The starting design is a nanobody (VHH) directed at an ABC transporter domain-containing protein, of which the sequence shown may be a single domain.

Target: MSIITLEAVGFQPYGTPILQEISFTVPKGAYLAISGPSGGGKSTLLKLIATLLTPTTGEINFQGKSQSAYPVTEYRRQVSYCFQQPQLFGETVEDNLRFPFEIRQEEFKLEKVRELLRQVDLPERFLDKSILELSGGERQRVALIRNLVFLPQVLLLDEVTVGLDEESKQIVQALIRQVHSQGVTILQVSHDEEDLRQAKGEIKIEGGRLVHESISGQ

Starting design: EVQLVESGGGVVQPGGSLRLSCAASGSSVILYLMYWYRQAAGIERELIATIAIGGRAQYVDSVKGRFTISRDNSENTMYLQMNSLRAEDTGLYYCAAVSVDDGEPLYYWGQGTLVTVSS

Computed backbone of the complex, before any changes:
Amino acid sequence: MSIITLEAVGFQPYGTPILQEISFTVPKGAYLAISGPSGGGKSTLLKLIATLLTPTTGEINFQGKSQSAYPVTEYRRQVSYCFQQPQLFGETVEDNLRFPFEIRQEEFKLEKVRELLRQVDLPERFLDKSILELSGGERQRVALIRNLVFLPQVLLLDEVTVGLDEESKQIVQALIRQVHSQGVTILQVSHDEEDLRQAKGEIKIEGGRLVHESISGQ
Amino acid sequence: EVQLVESGGGVVQPGGSLRLSCAASGSSVILYLMYWYRQAAGIERELIATIAIGGRAQYVDSVKGRFTISRDNSENTMYLQMNSLRAEDTGLYYCAAVSVDDGEPLYYWGQGTLVTVSS
């Protein structure tokens, strides 16, 4: 069963096309690497799937329904995008980890948040910590678990391990593996060899076009 | 585009009260966190109170117990009730907010309203 379908997707906001005629399907529960040379449109593809950009041609479907047919906030709760350089907001880590509960009008579940902090090797006392005092690796881990307080159906990872020290990278990679094992569909742009080895399939983008798609049983 | 407009500032005697309002234009935008800052002459802007969309409020120690932040989400308006005012509360009070509708936070600032506490 497919969860995401792209049908002849193009993106050409000005003169020169960035993506052209992109068609493929994403099976539910897949872990796909988006590969290809820098500047080939990989991040643009993820942003189109995330509704952060709008296709100029073609259509993107989520669960058999056009992405444009969803209220944007509902879509983005289910199809979650993780930035390479995430921005935290408010004053404290707690402001960021309460956000998913508060926007859903749900009670803050402290024990759930404690477990996520443990999974990314951050102490519980971090809830009170100023976001200005966090290292880059700590910021990345807080931002990532913010997206995972309520598991999405689809997780879009845009170079989330770039610039992390080895310890932080391994922690993030382990969390991504765990999230996938819970049935979350993952599309990941990365140049890291270990990130690519975790993936079970590949979509290769070159020159704004799909040039290779890894199929089971080849 | 979101614009924040503060009102309710003025001159008040020590021990008096004022109520500040911050109205947000662009009512379709969801503002997750809203803030009050104050700035005394020659000093950097200081955060004094924060309120989340669900009503969770936080205060700095210097105003705790004297100031109350609240918001009316249906009117997209935030308030600051200031009681037991002191001379050191004198300053320009700014409203700020952050939205997270598009996956990235966007910050908005008001122009400020002047509060003067003097005899």
């Amino acid at each position: 069963m497919s969860i995401i379908t792209l049908e002849a997707v193009g993106f050409q906001p000005y003169g020169t096309p960035i993506l052209q005629e992109i068609s493929f399907t994403v099976p539910k529960g897949a872990y796909l690497a988006i590969s290809g040379p820098s500047g080939g449109g990989k991040s643009t593809l993820l942003k189109l799937i995330a509704t952060l950009l709008t296709p100029t041609t073609g259509e993107i479907n989520f669960q058999g329904k056009s992405q444009s047919a969803y209220p944007v906030t509902e879509y983005r709760r289910q199809v979650s995008y993780c930035f390479q350089q995430p921005q935290l907001f408010g004053e404290t880590v707690e402001d960021n980890l309460r956000f998913p509960f508060e926007i859903r009008q749900e009670e803050f579940k402290l024990e759930k948040v404690r477990e996520l902090l443990r999974q990314v090797d951050l102490p519980e006392r971090f809830l009170d910590k100023s976001i200005l005092e966090l290292s880059g690796g700590e910021r990345q881990r807080v931002a990532l678990i913010r997206n995972l307080v309520f598991l999405p159906q689809v997780l879009l990872l845009d170079e989330v391990t770039v610039g992390l020290d080895e310890e932080s990278k391994q922690i993030v990679q382990a969390l991504i593996r765990q999230v996938h094992s819970q049935g979350v569909t993952i599309l990941q742009v990365s140049h890291d060899e270990e990130d690519l080895r975790q993936a079970k399939g590949e979509i290769k983008i070159e020159g704004g076009r799909l040039v290779h798609e890894s199929i089971s049983g080849q | 585009e979101v614009q924040l407009v503060e009102s309710g500032g003025g001159v008040v005697q020590p021990g008096g009260s004022l109520r500040l309002s911050c109205a947000a234009s662009g009512s379709s935008v969801i503002l997750y966190l809203m803030y009050w800052y104050r700035q005394a002459a020659g000093i950097e802007r200081e955060l004094i109170a924060t309120i989340a969309i669900g009503g969770r409020a936080q205060y700095v120690d210097s105003v705790k117990g004297r100031f109350t932040i609240s918001r009316d989400n249906s009117e997209n308006t935030m308030y600051l009730q200031m009681n037991s005012l002191r001379a050191e509360d004198t300053g320009l009070y700014y409203c700020a907010a952050v939205s997270v509708d598009d996956g990235e936070p966007l910050y908005y600032w008001g122009q400020g309203t002047l509060v003067t506490v003097s005899s």

Every structure and binding outcome here is predicted, and none has been measured. Numbering runs sequentially along each chain rather than by an antibody scheme.

The nanobody sits across a target loop that includes Gln87 to Glu91 and a helix bearing Asp95, Arg98, Phe99 and Glu102. From CDR1, Tyr32 lies against the target's Phe89, Phe99 and Glu102, while Leu33 rests on Asp95. From CDR2, Ile53 packs against Glu102, and Arg56 forms salt bridges with both Asp95 and Glu102. CDR3 covers the target's Phe89 with Val100 and Pro105 and reaches out to Arg76 and Phe83. The framework also takes part, with Leu47 against the target's Glu91.

Each design below adds one mutation to the running best, initially the starting design, and is compared with it.

## Design 1: D102M

Replacing Asp102 in CDR3 with methionine leaves predicted affinity about the same. The aspartate rests against the target's Arg76, whereas the methionine only grazes it. Neither side chain seems to contribute much in this setting, and the starting design remains the running best.

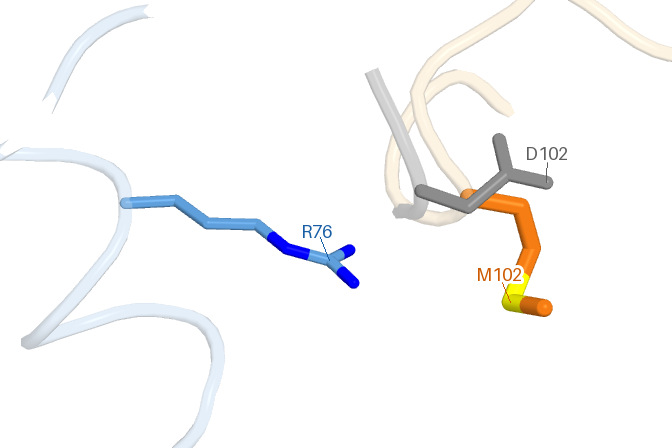
D102M beside the target's Arg76, with the old side chain in gray, the new one in orange and the target in blue. In every panel, a dashed line is a polar contact in that particular model; the text counts only contacts that most of the models share.

## Design 2: L33F

With phenylalanine in place of Leu33 in CDR1, the design comes out behind in the prediction. Leucine lies against the target's Asp95, but the variant cannot be placed on the target with confidence. A larger, rigid ring may not fit the space that leucine occupies, and Leu33 stays.

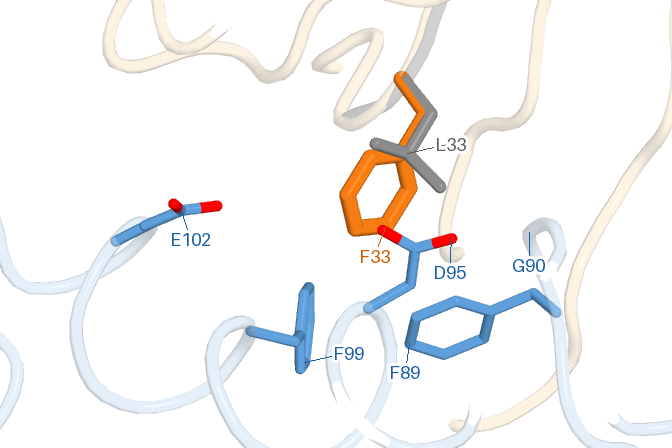
L33F laid onto the earlier pose, among the target's Phe89, Gly90, Asp95, Phe99 and Glu102.

## Design 3: G54S

Predicted affinity is higher when Gly54 in CDR2 becomes serine. Glycine makes no consistent contact, while serine packs against the target's Glu102 and hydrogen-bonds to it. A small hydroxyl is a good partner for a carboxylate, and the gain apparently outweighs the loss of packing between the binder's Ile53 and that same glutamate. G54S is carried forward.

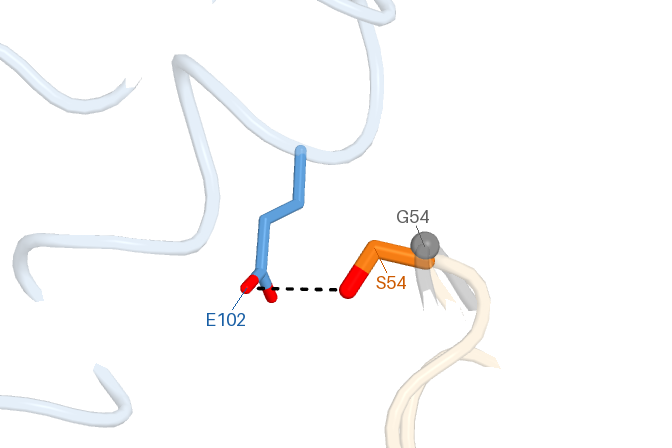
G54S next to the target's Glu102.

## Design 4: Y32E

Changing Tyr32 in CDR1 to glutamate puts the design far behind in the prediction. Tyrosine does two jobs: it packs against the target's Phe89, Phe99 and Glu102, and it hydrogen-bonds to Glu102 and to the backbone of Asp95 and Phe99. The variant has no reliable binding mode, plausibly because it removes the ring and brings negative charge to an already acidic site. Tyr32 is retained.

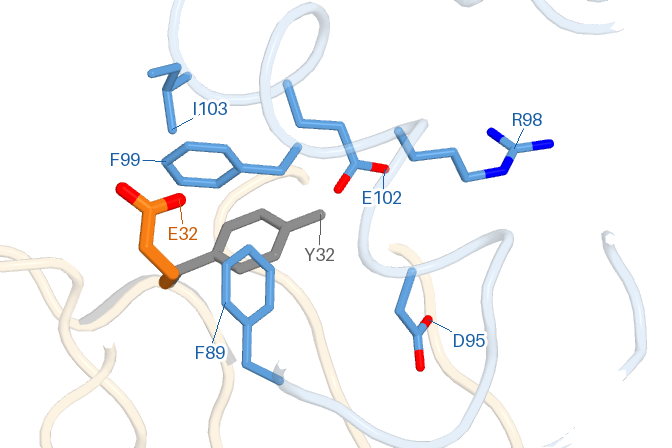
Y32E laid onto the earlier pose, with target residues including Phe89, Asp95, Phe99 and Glu102.

## Design 5: Y35N

Asparagine in place of Tyr35 in CDR1 gives lower predicted affinity. The tyrosine only brushes the target's Gly90 and Glu91, yet without it the nanobody's placement becomes uncertain. Direct contacts do not explain this, although the ring might support neighbouring binder residues. The running best is unchanged.

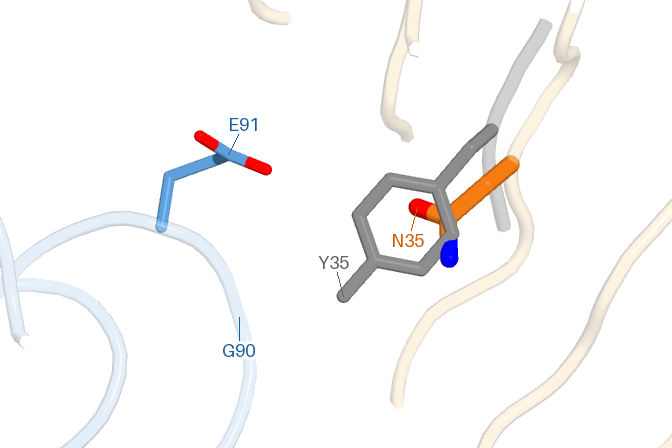
Y35N near the target's Gly90 and Glu91.

## Design 6: R56Q

Predicted affinity is much lower with glutamine replacing Arg56 in CDR2. Arginine forms salt bridges with the target's Asp95 and Glu102, and it lies against Arg98 despite their like charges. The model finds no convincing arrangement for the variant. Glutamine can hydrogen-bond but has no charge, which suggests that the salt bridges are worth more than any relief from repulsion. Arg56 stays.

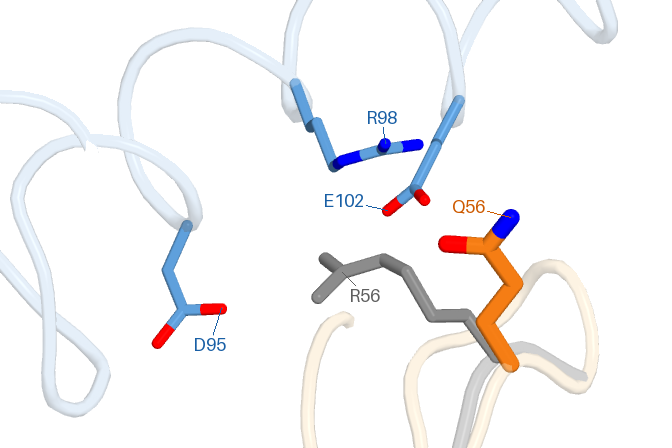
R56Q laid onto the earlier pose, beside the target's Asp95, Arg98 and Glu102.

## Design 7: Q58Y

Swapping Gln58 in CDR2 for tyrosine comes out roughly level in the prediction. Glutamine makes only glancing contact with the target's Asp95, and tyrosine finds no lasting partner. Little is lost or gained, and the mutation is not kept.

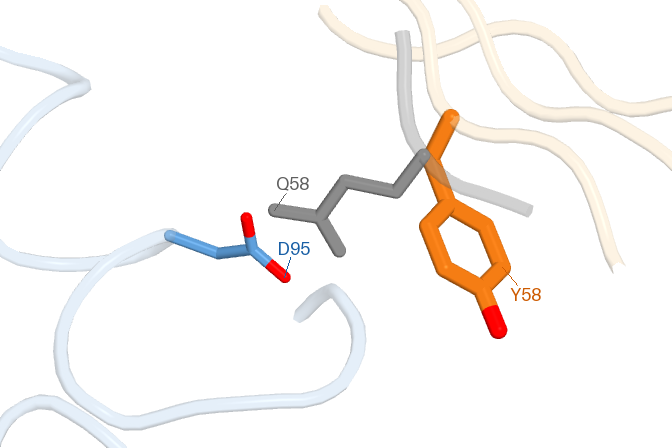
Q58Y near the target's Asp95.

## Design 8: Q58R

Arginine at the same position comes out far ahead in the prediction. Where Gln58 scarcely reaches the target, Arg58 forms salt bridges with its Glu91 and Asp95. The binder's Ile53 also regains its packing against Glu102. Since tyrosine makes no difference here, the likely benefit is positive charge on a long side chain rather than size alone. The running best now carries G54S and Q58R.

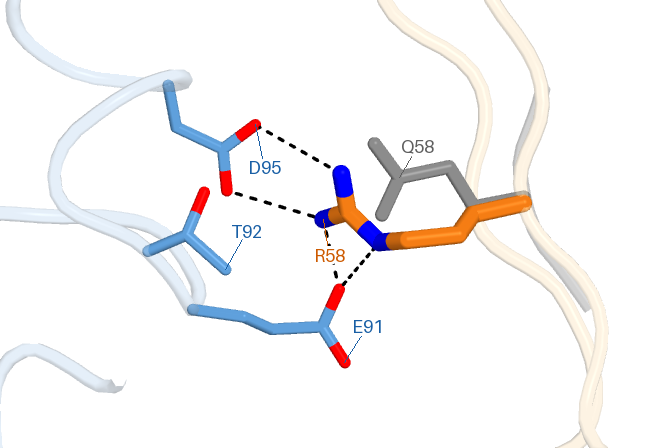
Q58R with the target's Glu91, Thr92 and Asp95.

## Design 9: R56I

Isoleucine in place of Arg56 in CDR2 lowers predicted affinity sharply. A branched hydrocarbon cannot replace the salt bridges to the target's Asp95 and Glu102, and the modelled complex is unreliable. As with glutamine, loss of the charge is the probable cause, and the mutation is dropped.

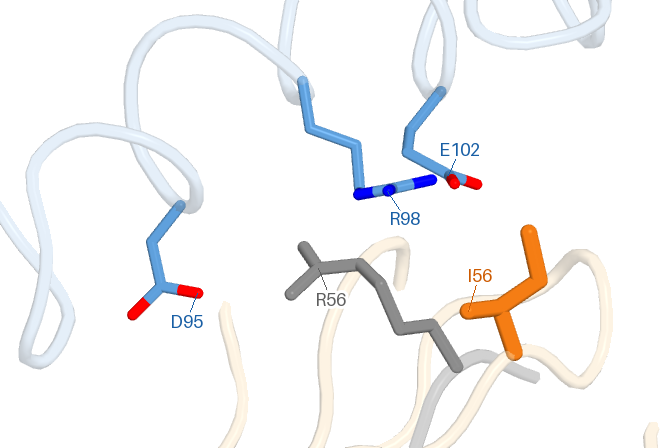
R56I facing the target's Asp95, Arg98 and Glu102.

## Design 10: L33E

When Leu33 in CDR1 becomes glutamate, the design falls far behind in the prediction. No trustworthy pose emerges, but leucine's place against the target's Asp95 suggests that two carboxylates would be forced together. Taken with L33F, this points to a preference for a moderately sized, uncharged side chain. Leucine is kept.

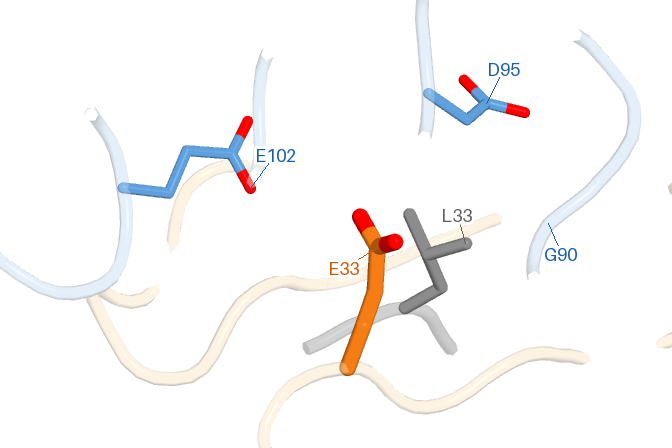
L33E near the target's Gly90, Asp95 and Glu102.

## Design 11: I53M

Methionine at Ile53 in CDR2 gives much lower predicted affinity. Isoleucine sits against the target's Glu102, which methionine only skims. Nearby, the binder's Tyr32 loses its hydrogen bond to Glu102 while gaining packing against Asp95, and Ser54 gains a backbone hydrogen bond with Glu102. These gains evidently do not compensate. The branched isoleucine, which is retained, may help hold its neighbours in a favorable arrangement.

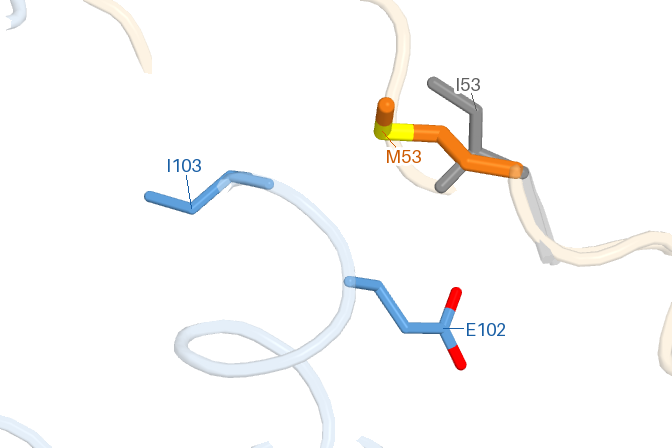
I53M beside the target's Glu102 and Ile103.

## Design 12: S54W

The design with tryptophan at Ser54 in CDR2 comes out far behind in the prediction. Serine fits against the target's Glu102 and hydrogen-bonds to it, whereas the variant settles into no clear position. The bulky indole probably cannot fit where the small hydroxyl does, and Ser54 stays.

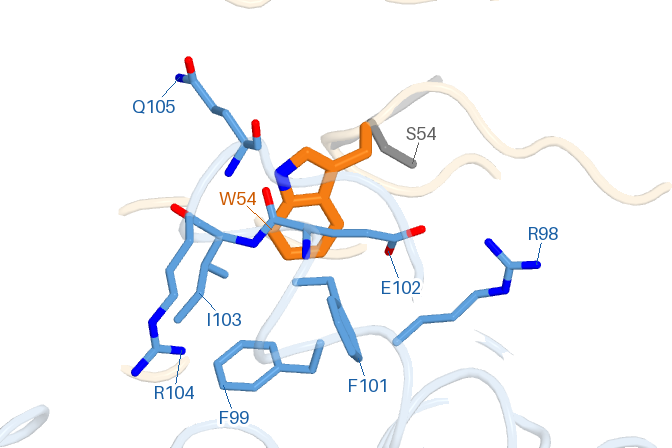
S54W laid onto the earlier pose, with target residues including Arg98, Phe101, Glu102 and Gln105.

## Design 13: S54K

Lysine at Ser54 also makes predicted affinity much lower. A positive charge might seem a good replacement for serine's hydrogen bond to the target's Glu102, but the variant cannot be positioned reliably. Lysine and tryptophan are both far larger than serine, so fit may matter more than charge here. The running best keeps serine.

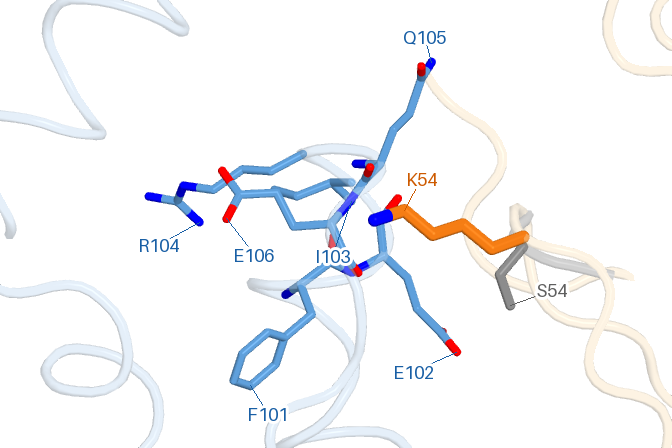
S54K laid onto the earlier pose, alongside the target's Phe101 to Glu106.

## Design 14: E104L

Predicted affinity is essentially unchanged when Glu104 in CDR3 becomes leucine. In the running best, glutamate packs against the target's Phe83 and hydrogen-bonds to Gln87. Leucine keeps the packing and gives up the bond. Either that bond is worth little or a more hydrophobic contact offsets its loss. The mutation is not carried forward.

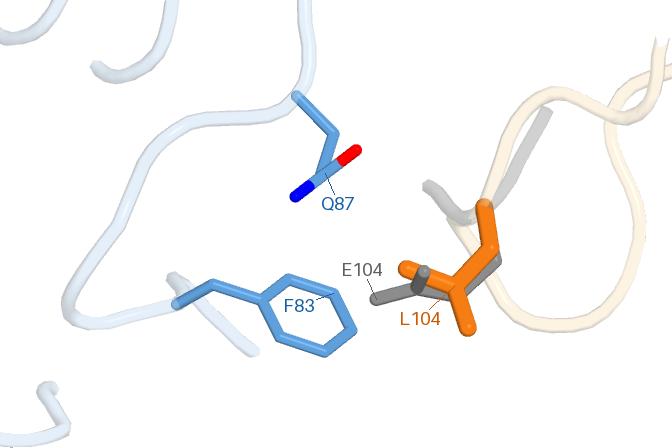
E104L with the target's Phe83 and Gln87.

## Design 15: I53K

Putting lysine in place of Ile53 in CDR2 leaves the design far behind in the prediction. Isoleucine packs against the target's Glu102, and offering that acid an opposite charge yields no dependable pose. Lysine, like methionine, is flexible and unbranched, which supports the idea that isoleucine's shape is what matters. Ile53 remains.

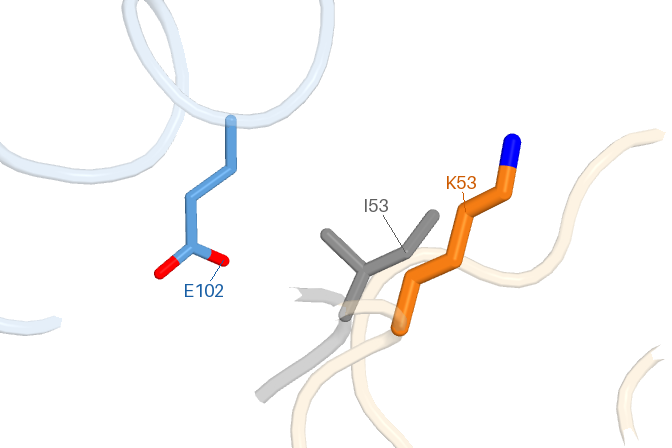
I53K next to the target's Glu102.

## Design 16: D102M

Methionine at Asp102 in CDR3, now combined with G54S and Q58R, comes out ahead in the prediction. In this background, aspartate packs against the target's Leu52 and Arg76 and forms a salt bridge with the latter. Methionine loses the bridge but keeps both packing contacts, and its nonpolar chain may suit Leu52 better.

In Design 1 the same mutation is neutral, and neither side chain packs against Leu52. A mutation's value can therefore depend on the rest of the binder. D102M joins the running best.

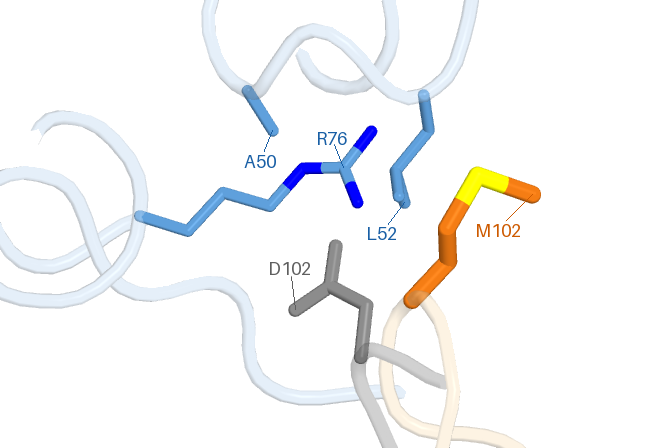
D102M among the target's Ala50, Leu52 and Arg76.

## Design 17: Y32L

Leucine in place of Tyr32 in CDR1 gives far lower predicted affinity. It is hydrophobic, but it lacks the ring that meets the target's Phe89 and Phe99 and has no hydroxyl for hydrogen bonding along the helix. The variant's placement is uncertain. Together with Y32E, this suggests that the site needs tyrosine's combination of aromatic and polar character, and Tyr32 stays.

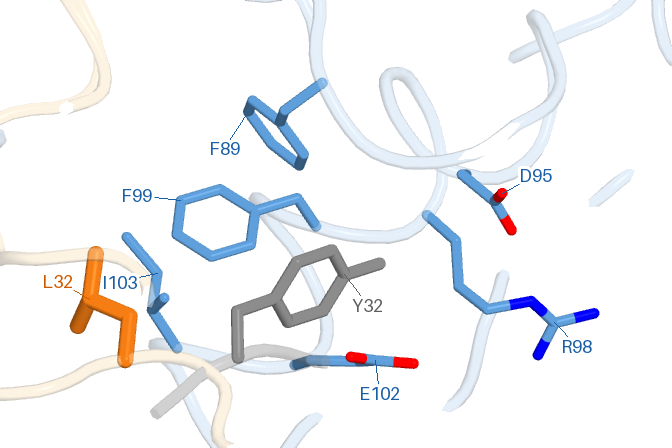
Y32L with target residues including Phe89, Asp95, Phe99 and Glu102.

## Design 18: R56N

With asparagine at Arg56 in CDR2, the design comes out far behind in the prediction. This short, neutral side chain cannot form salt bridges with the target's Asp95 and Glu102, and no well-defined complex results. Every replacement tried here removes both charge and reach, so both may matter. Arginine is kept.

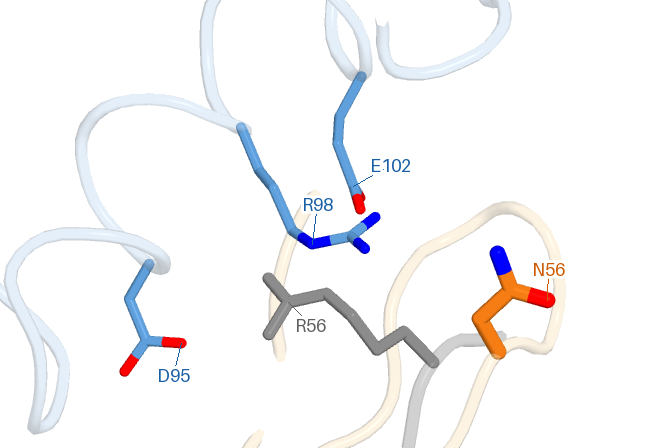
R56N beside the target's Asp95, Arg98 and Glu102.

## The final design and what the target favors

The best of the series is Design 16, which carries G54S, Q58R and D102M. It comes out far ahead of the starting design in the prediction, and its interface is modelled with moderate confidence.

Final design: EVQLVESGGGVVQPGGSLRLSCAASGSSVILYLMYWYRQAAGIERELIATIAISGRARYVDSVKGRFTISRDNSENTMYLQMNSLRAEDTGLYYCAAVSVDMGEPLYYWGQGTLVTVSS

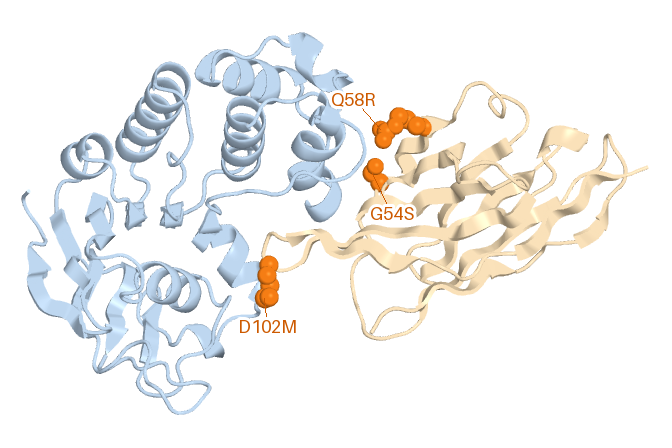
The whole final complex, with the target in pale blue, the binder in pale orange and the side chains that differ from the start as orange spheres.

The predictions favor a binder that meets the target's acidic Glu91, Asp95 and Glu102 with long, positive side chains, here Arg56 and Arg58. They also favor tyrosine at binder position 32, where it joins aromatic packing to hydrogen bonds with the helix. Around these, fit appears decisive: leucine at 33, branched isoleucine at 53 and a small hydrogen-bonding serine at 54. Tyr35 is worth keeping despite its slight contact.

In CDR3, Val100 and Pro105 cover the target's Phe89, though no mutation tests them. Binder position 104 accepts glutamate or leucine, and position 102 favors methionine once the CDR2 mutations are present.

The predictions argue against neutral replacements for Arg56, acids at 32 or 33, leucine at 32, bulky rings at 33 or 54, and long flexible chains at 53 or 54. Being near a target acid is not enough to justify a positive charge: predicted affinity is much higher with arginine at 58, but much lower with lysine at 53 or 54.